Student: What are we starting from, and how does it sit?

The target, a bacterial adenine methyltransferase: MKTRPRPGRKLRGMMTSDRQDWGTPPAFMKWMEEEKSWIPNLDAAASIRNAKAPHFYSKTDDGLSKAWYGNVWLNPPFGTEIGSWLEKCAEEIKTNPLVKSIYVLIPARTDTKWFHEIVMPHAYLVYLIKGRFNFRFDEATPSANAPFPSMLVLYRKHKLPEAGVTTLDVPKEARGWGV

The starting minibinder: MKVYGITFDSEETAKEEMFEALEDILELRPDISKEEEKSLREMIESGDDLDKAFKELIELYKK

In silico complex, binder last:
């Protein structure tokens, strides 16, 4: 029996803020560079203030409608649109010769249709993250752990019939706002 | 070395990967003219402005 995730009040607040001060901790991006030798050139769903790469698509640009390229970072809006973003990742990695890889940070909702029908058939690896990411709603709000566990999904050029699943032990300081 | 924000080991590697991407794009887009193809190959080969060449690869891909 599947249970559908309900958007929590904290998650909706994070997604409906008119500020783009929250999102992926900068320490995590540095950790990715050090541990996976991976630096993005494109952030597919960002604002100028929180972009994790030198090129980015803003909400106005609409990254879903654009061609991607290189090494792509994606921390999509959490909510009903996650599936659409994952379909875009699958399409880009399958058909676009300009894309090298895509990393996506999303809630670890393994009970969803998009996990079973989009992630597992098309991604290369799913990393189930030990611990919780610490997100900020805005700069005046104390940080708090996300009300959900996270996973990191890797898309790359490959011919595997189904994604591998493994765990990832991210240091607490890399999962939070600090340093 | 960077081209359009993407890190490559060398200019030679960047050109090789851009030519490979062009070949794939031409298979996807048989409507691309020989004039467009030739212009872009020359731009990549010269290396004078690989950022511009990469941007044109993106435009060629998306139409």
């Amino acid at each position: 029996m599947k249970t559908r995730p309900r958007p929590g009040r904290k998650l909706r607040g994070m997604m409906t803020s008119d500020r783009q001060d929250w999102g992926t901790p900068p320490a995590f991006m540095k950790w990715m560079e050090e541990e996976k030798s991976w630096i993005p050139n494109l952030d597919a769903a960002a604002s100028i203030r929180n972009a994790k790469a030198p090129h980015f698509y803003s909400k106005t640009d609409d990254g879903l409608s654009k061609a991607w390229y290189g090494n792509v970072w994606l921390n999509p809006p959490f909510g009903t649109e996650i599936g659409s973003w994952l379909e875009k990742c699958a399409e880009e990695i399958k058909t676009n010769p300009l894309v090298k890889s895509i990393y996506v940070l999303i809630p670890a909702r393994t009970d969803t249709k998009w996990f079973h029908e989009i992630v597992m058939p098309h991604a290369y690896l799913v990393y189930l993250i030990k611990g919780r990411f610490n997100f900020r709603f805005d700069e005046a709000t104390p940080s708090a752990n996300a009300p959900f566990p996270s996973m990191l999904v890797l898309y790359r050029k490959h011919k595997l019939p189904e994604a591998g699943v493994t765990t990832l032990d991210v240091p607490k300081e890399a999962r939070g706002w600090g340093v | 070395m960077k081209v359009y924000g993407i890190t490559f080991d060398s200019e030679e590697t960047a050109k090789e990967e851009m030519f490979e991407a062009l070949e794939d794009i031409l298979e996807l887009r048989p409507d691309i003219s020989k004039e467009e193809e030739k212009s872009l190959r020359e731009m990549i080969e010269s290396g004078d402005d690989l950022d511009k060449a990469f941007k044109e690869l993106i435009e060629l891909y998306k139409k």

Tutor: The binder lies mostly against target loops. Its Y4 rests on H55 and Y69, I6 on N41 and G70, and E17 forms a salt bridge with K100. Its first and third helices surround the target's P97 and L98. All structures and binding effects here are computed estimates, untested by experiment.

Student: What does D24K/D31E/E56K do?

Tutor: It is expected to enhance affinity greatly and becomes the working design. In the first helix, K24 lies against the target's P97 as the aspartate did, and A21 now joins it. Positions 31 and 56 make no lasting contact. The binder becomes less negative, but the contacts don't explain so large a gain.

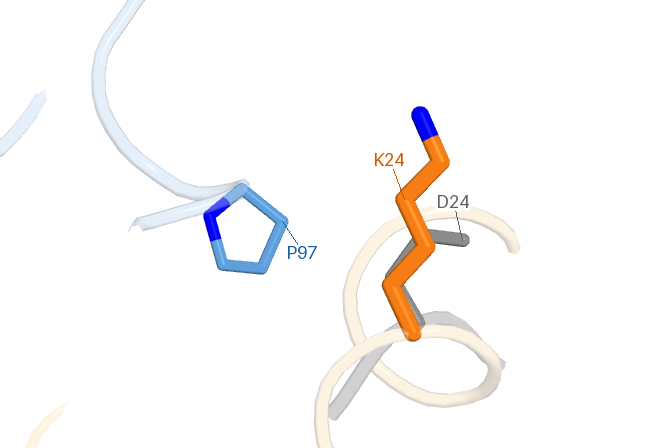
D24K beside the target's P97, with the old side chain gray, the new one orange and target residues blue. Only one of the repeated predictions is pictured each time, with dashes for its possible hydrogen bonds; the text follows the consensus of the predictions, so the two can differ.

Student: And G5D?

Tutor: Predicted affinity is higher, so it stays. This loop glycine only grazed the target's N41 and H55. Aspartate rests against P54 and H55 and hydrogen-bonds to the histidine, which probably accounts for the gain.

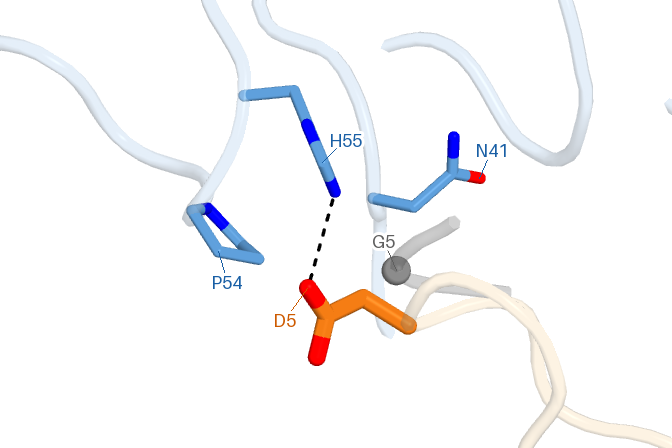
G5D with the target's N41, P54 and H55.

Student: What about Y4E/D5G/E17V/Y61F?

Tutor: It is predicted to bind far worse, with no reliable placement. It removes Y4's ring from the target's H55 and Y69, D5's hydrogen bond, E17's salt bridge and the hydroxyl of Y61 in the third helix. Any of these could matter.

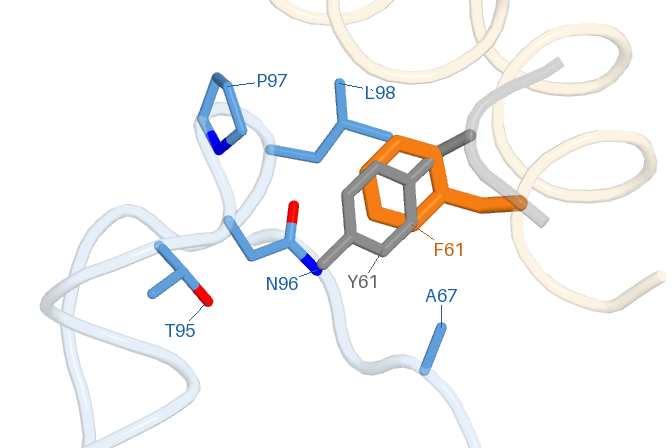
Y61F with the target's A67 and T95 through L98.

Student: What happens with D9E?

Tutor: It is expected to hurt. Neither acid at this loop position holds on to the target, though the binder's I6 loses contact with K100. The effect may be indirect.

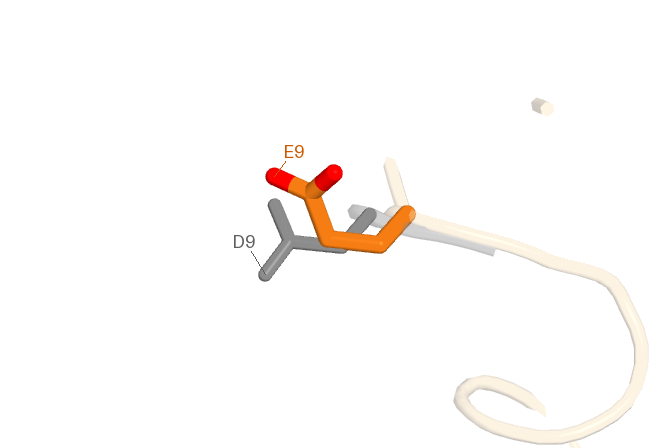
D9E, with no target residue near enough to draw.

Student: How does Y4S/T7N/F8Y/L57Y fare?

Tutor: Predicted affinity is far lower, and the pose is uncertain. Serine cannot cover the target's H55 and Y69 as tyrosine did, and a ring at 57 might crowd L98. Strand residues 7 and 8 only brushed K100.

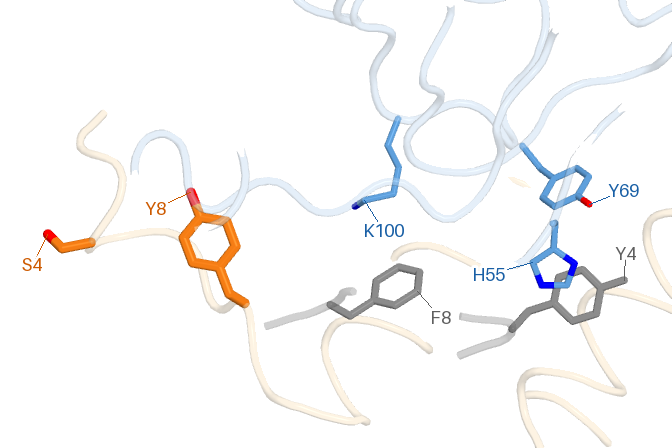
Y4S/F8Y laid onto the earlier pose, with the target's H55, Y69 and K100.

Student: And L28Q?

Tutor: Predicted affinity is about the same, so the working design stands. This first-helix leucine skimmed the target's T95, and glutamine hydrogen-bonds to its backbone. The bond may only repay the cost of taking the amide out of water.

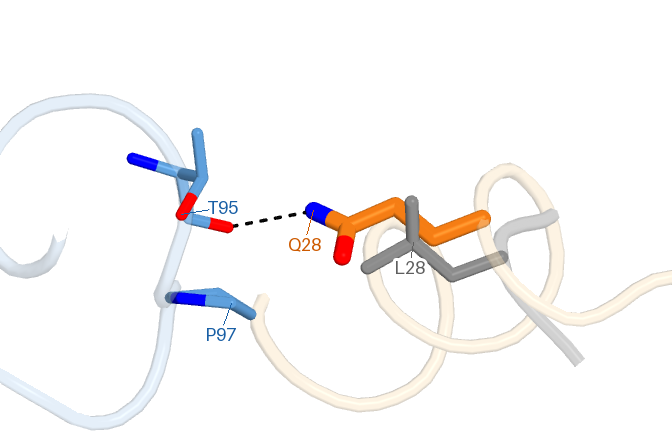
L28Q with the target's T95 and P97.

Student: What does Y4F/K24L/F54G do?

Tutor: It underperforms badly in silico, without a dependable pose. Changes at 4 and 24 alter side chains beside the target's H55 and P97. F54G is a plausible culprit, since it strips a ring from Y69 and L98 and puts flexible glycine in a helix.

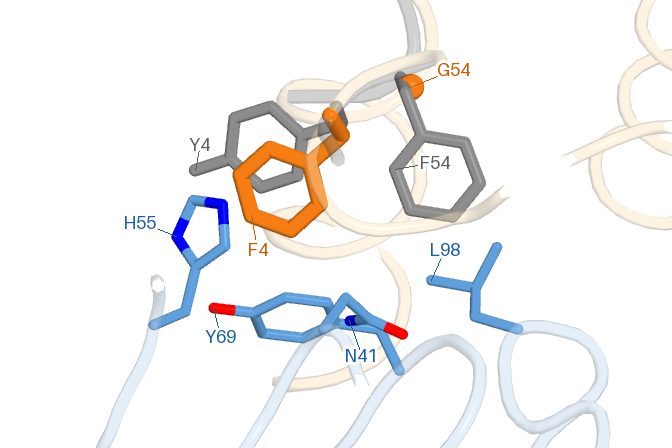
Y4F/F54G laid onto the earlier pose, with the target's N41, H55, Y69 and L98.

Student: What about Y4F/L28F/K62E?

Tutor: No real change in affinity is expected, and it isn't adopted. F4 still covers the target's H55 and Y69, although the backbone hydrogen bond to H55 disappears, so the hydroxyl looks dispensable. F28 only grazes T95 and P97, and E62 meets A67 as lysine did.

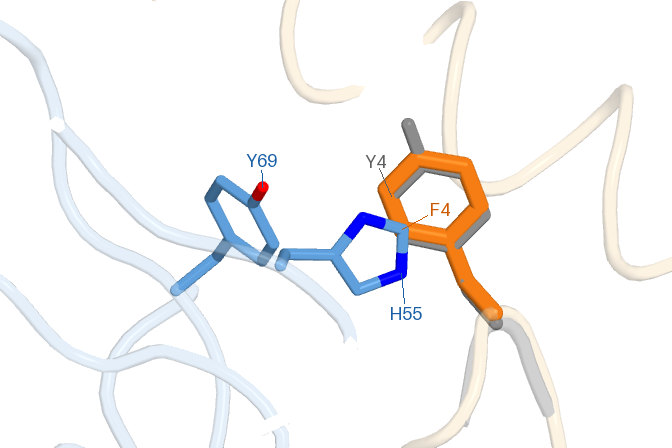
Y4F with the target's H55 and Y69.

Student: And F8L/L28P/Y61F?

Tutor: This is expected to reduce affinity sharply, and no convincing complex emerges. Proline may disrupt the first helix, while Y61F alters a ring that lay against the target's A67, N96, P97 and L98. Their effects can't be separated from that of F8L.

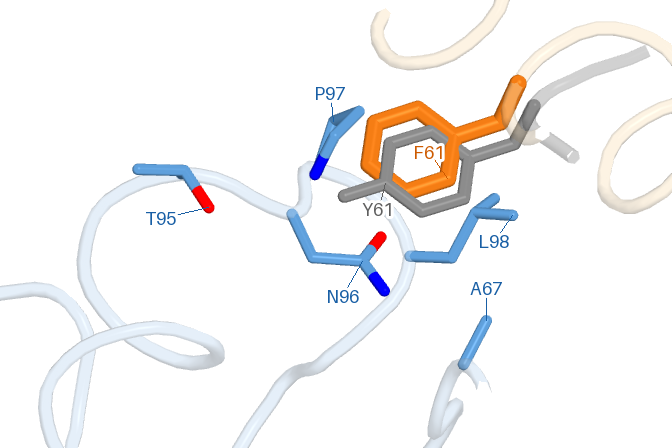
Y61F with the target's A67 and T95 through L98.

Student: How does K24T do?

Tutor: It is predicted to bind much worse, with no trustworthy pose. Lysine lay against the target's P97. Threonine is shorter and less suited to helices, but the contacts leave the size of the drop unexplained.

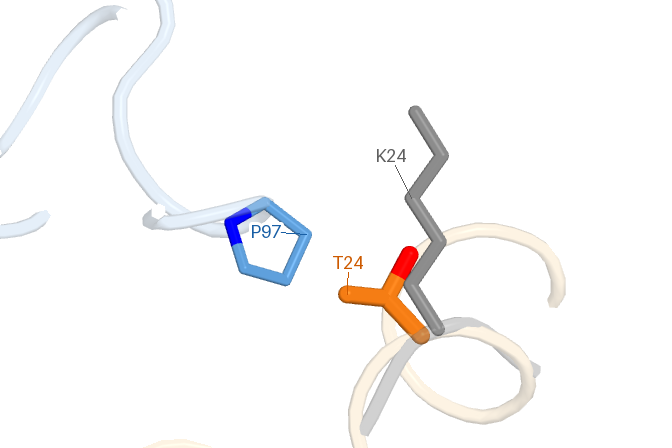
K24T laid onto the earlier pose, with the target's P97.

Student: What about I6L/I25L/L28Y/F54Y?

Tutor: Predicted affinity is much lower, and the placement is unreliable. I6 fitted against the target's N41, G70 and K100, I25 against P97 and L98, and F54 against Y69 and L98. Perhaps these spots are sensitive to shape, though L28Y could also contribute.

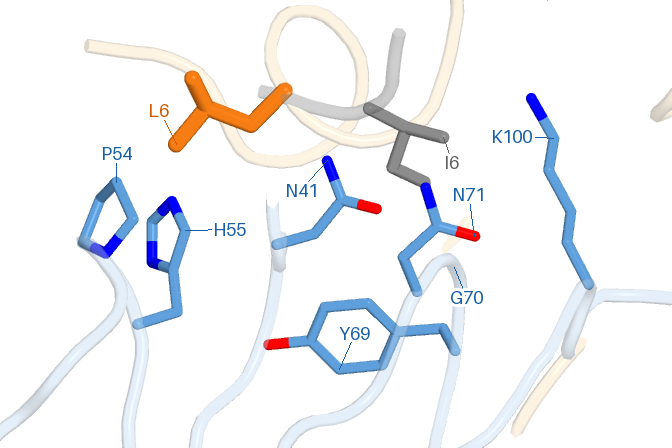
I6L with target residues including N41, G70 and K100.

Student: And I6S/A21V/Y61H/K62Y?

Tutor: It is expected to hurt greatly. The pose shifts: of I6's target partners, serine keeps only N41, and H61 gives up A67 and P97. The binder's Y4 leaves H55 and Y69. V21 reaches L98, and Y62 hydrogen-bonds to E92, N96 and the W68 backbone, but these gains apparently don't compensate.

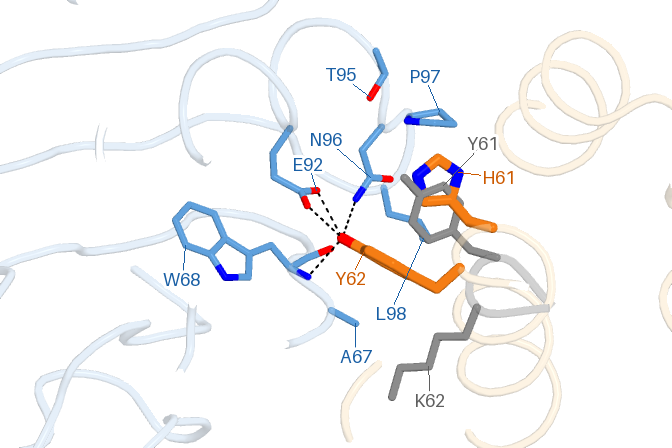
Y61H/K62Y with target residues including A67, W68, E92 and N96.

Student: What does I6M/T7D/L57F/Y61Q do?

Tutor: It underperforms heavily in silico and finds no credible pose. It alters the strand beside the target's G70 and K100, adds bulk against L98 and removes the ring beside P97. Disturbed packing is a likely cause.

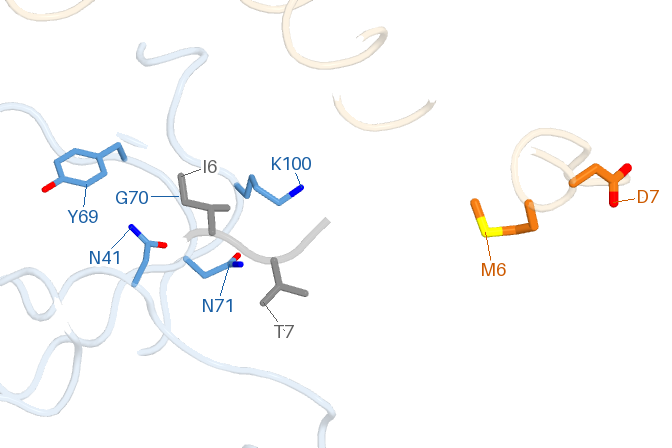
I6M/T7D laid onto the earlier pose, with target residues including N41, G70 and K100.

Student: How about Y4Q/F8M/E17A/L28I?

Tutor: It is predicted to bind far worse, and it sits differently. Q4 and M8 have no stable contact, A17 lies against the target's N41 and Y69, and I28 meets P97. Losing both the ring at 4 and the K100 salt bridge may release the original arrangement.

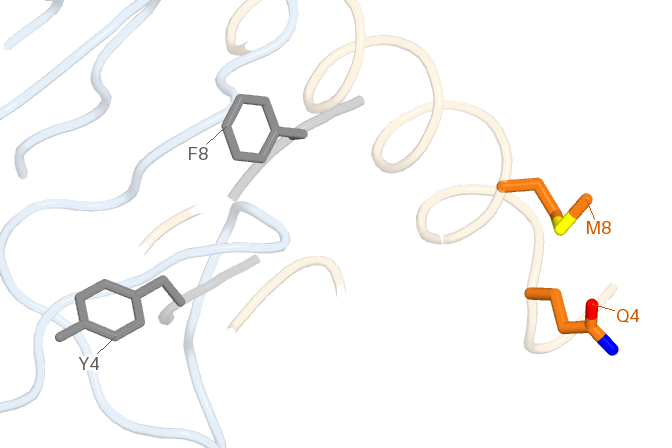
Y4Q/F8M, with the old binder laid onto the new pose and no target residue near enough to draw.

Student: And F8Y/K24T/L28Q/K62S?

Tutor: It outperforms the working design in silico and replaces it. Q28 hydrogen-bonds to the target's T95 backbone, T24 rests on P97, and Y8 and S62 just brush K100 and A67. The binder's Y61 loses L98.

Student: How does that square with the single changes?

Tutor: Alone, K24T was expected to hurt greatly and L28Q made little difference. Their effects seem to depend on context, and no one change can take the credit.

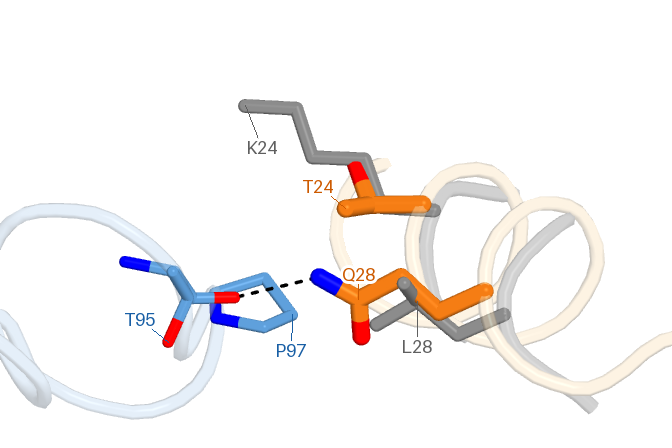
L28Q/K24T with the target's T95 and P97.

Student: What about D5S/F54L/I58Y?

Tutor: This is expected to reduce affinity. S5 keeps the target's P54 but loses H55, L54 no longer reaches Y69 or L98, and the binder's I25 leaves L98. Y58 adds hydrogen bonds to the target's Y57 and A67 backbone, seemingly too little to offset those losses.

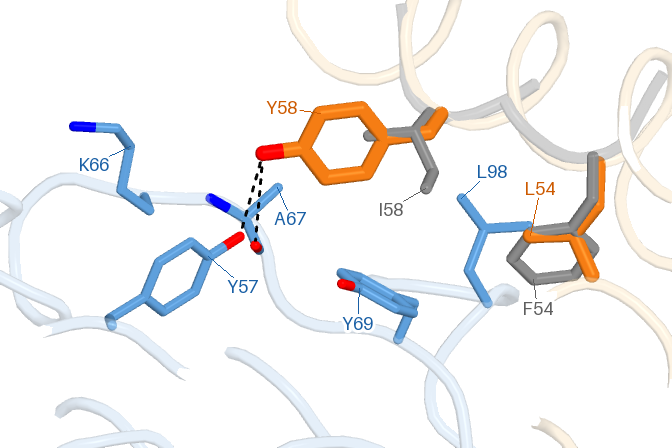
I58Y/F54L with target residues including Y57, A67, Y69 and L98.

Student: And Y4L/A21I/T24D?

Tutor: It is predicted to bind about equally well and isn't kept. L4 retains the target's Y69 and makes a backbone hydrogen bond to H55, so an aromatic ring seems optional. D24 still meets P97. The binder's I21 and Y61 gain L98 while I25 and L57 lose it, perhaps an even trade.

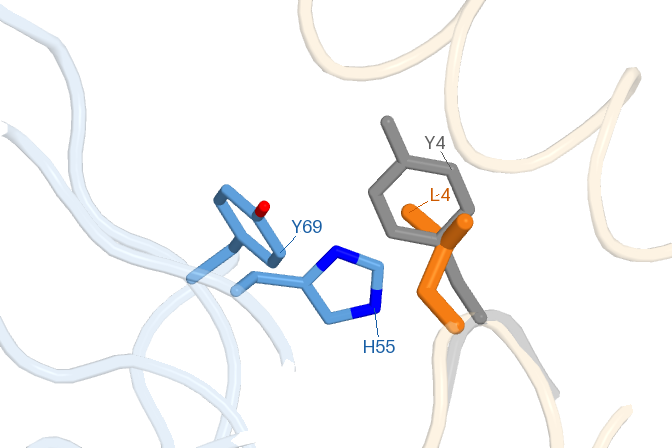
Y4L with the target's H55 and Y69.

Student: What does I6V/Q28N/L57V do?

Tutor: Predicted affinity is lower. Each side chain shortens: V6 exchanges the target's N41 for Y69, N28 loses the T95 hydrogen bond, and V57 hardly reaches L98. The binder's T24 and I25 also pull away from P97. Despite new contacts from Y8, E20 and A21, the fit may be looser.

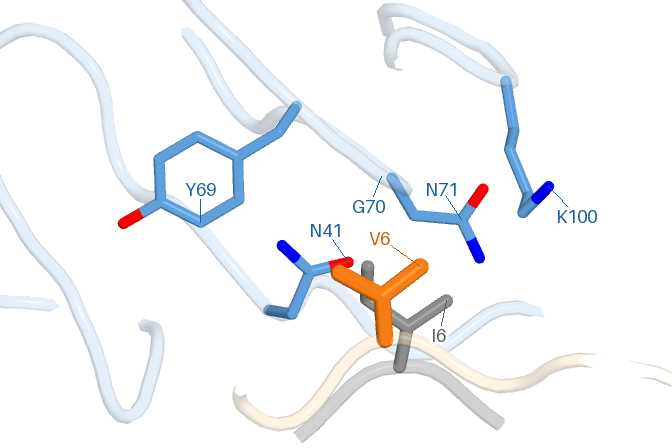
I6V with target residues including N41, Y69, G70 and K100.

Student: Which design comes out best overall?

Tutor: The one carrying G5D/F8Y/D24T/L28Q/D31E/E56K/K62S relative to the start. It is predicted to bind far better, with a confidently modeled interface.

Its sequence: MKVYDITYDSEETAKEEMFEALETILEQRPEISKEEEKSLREMIESGDDLDKAFKKLIELYSK

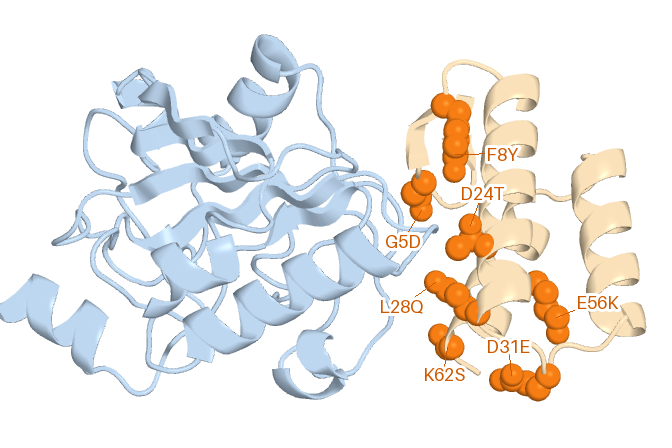
The final complex, with the target pale blue, the binder pale orange and side chains that differ from the start as orange spheres.

Student: So what does this target want from a binder?

Tutor: The predictions favor nonpolar packing around the target's Y69, P97 and L98, supplied by the binder's A21, I25, F54, L57, I58 and Y61. Alongside that, they favor a sizable hydrophobic side chain at 4, aspartate at 5 for H55, isoleucine at 6 against N41 and G70, and glutamate at 17 for K100. Glutamine at 28 can reach the T95 backbone, while the preference at 24 depends on context.

They argue against polar replacements at 4 or 6, glycine or proline in the helices, lengthening D9, and trading the packing at 54, 57 or 61 for hydrogen bonds elsewhere. Most of these cautions come from combined changes, so the clearest evidence for a single contact is D5 against the target's H55.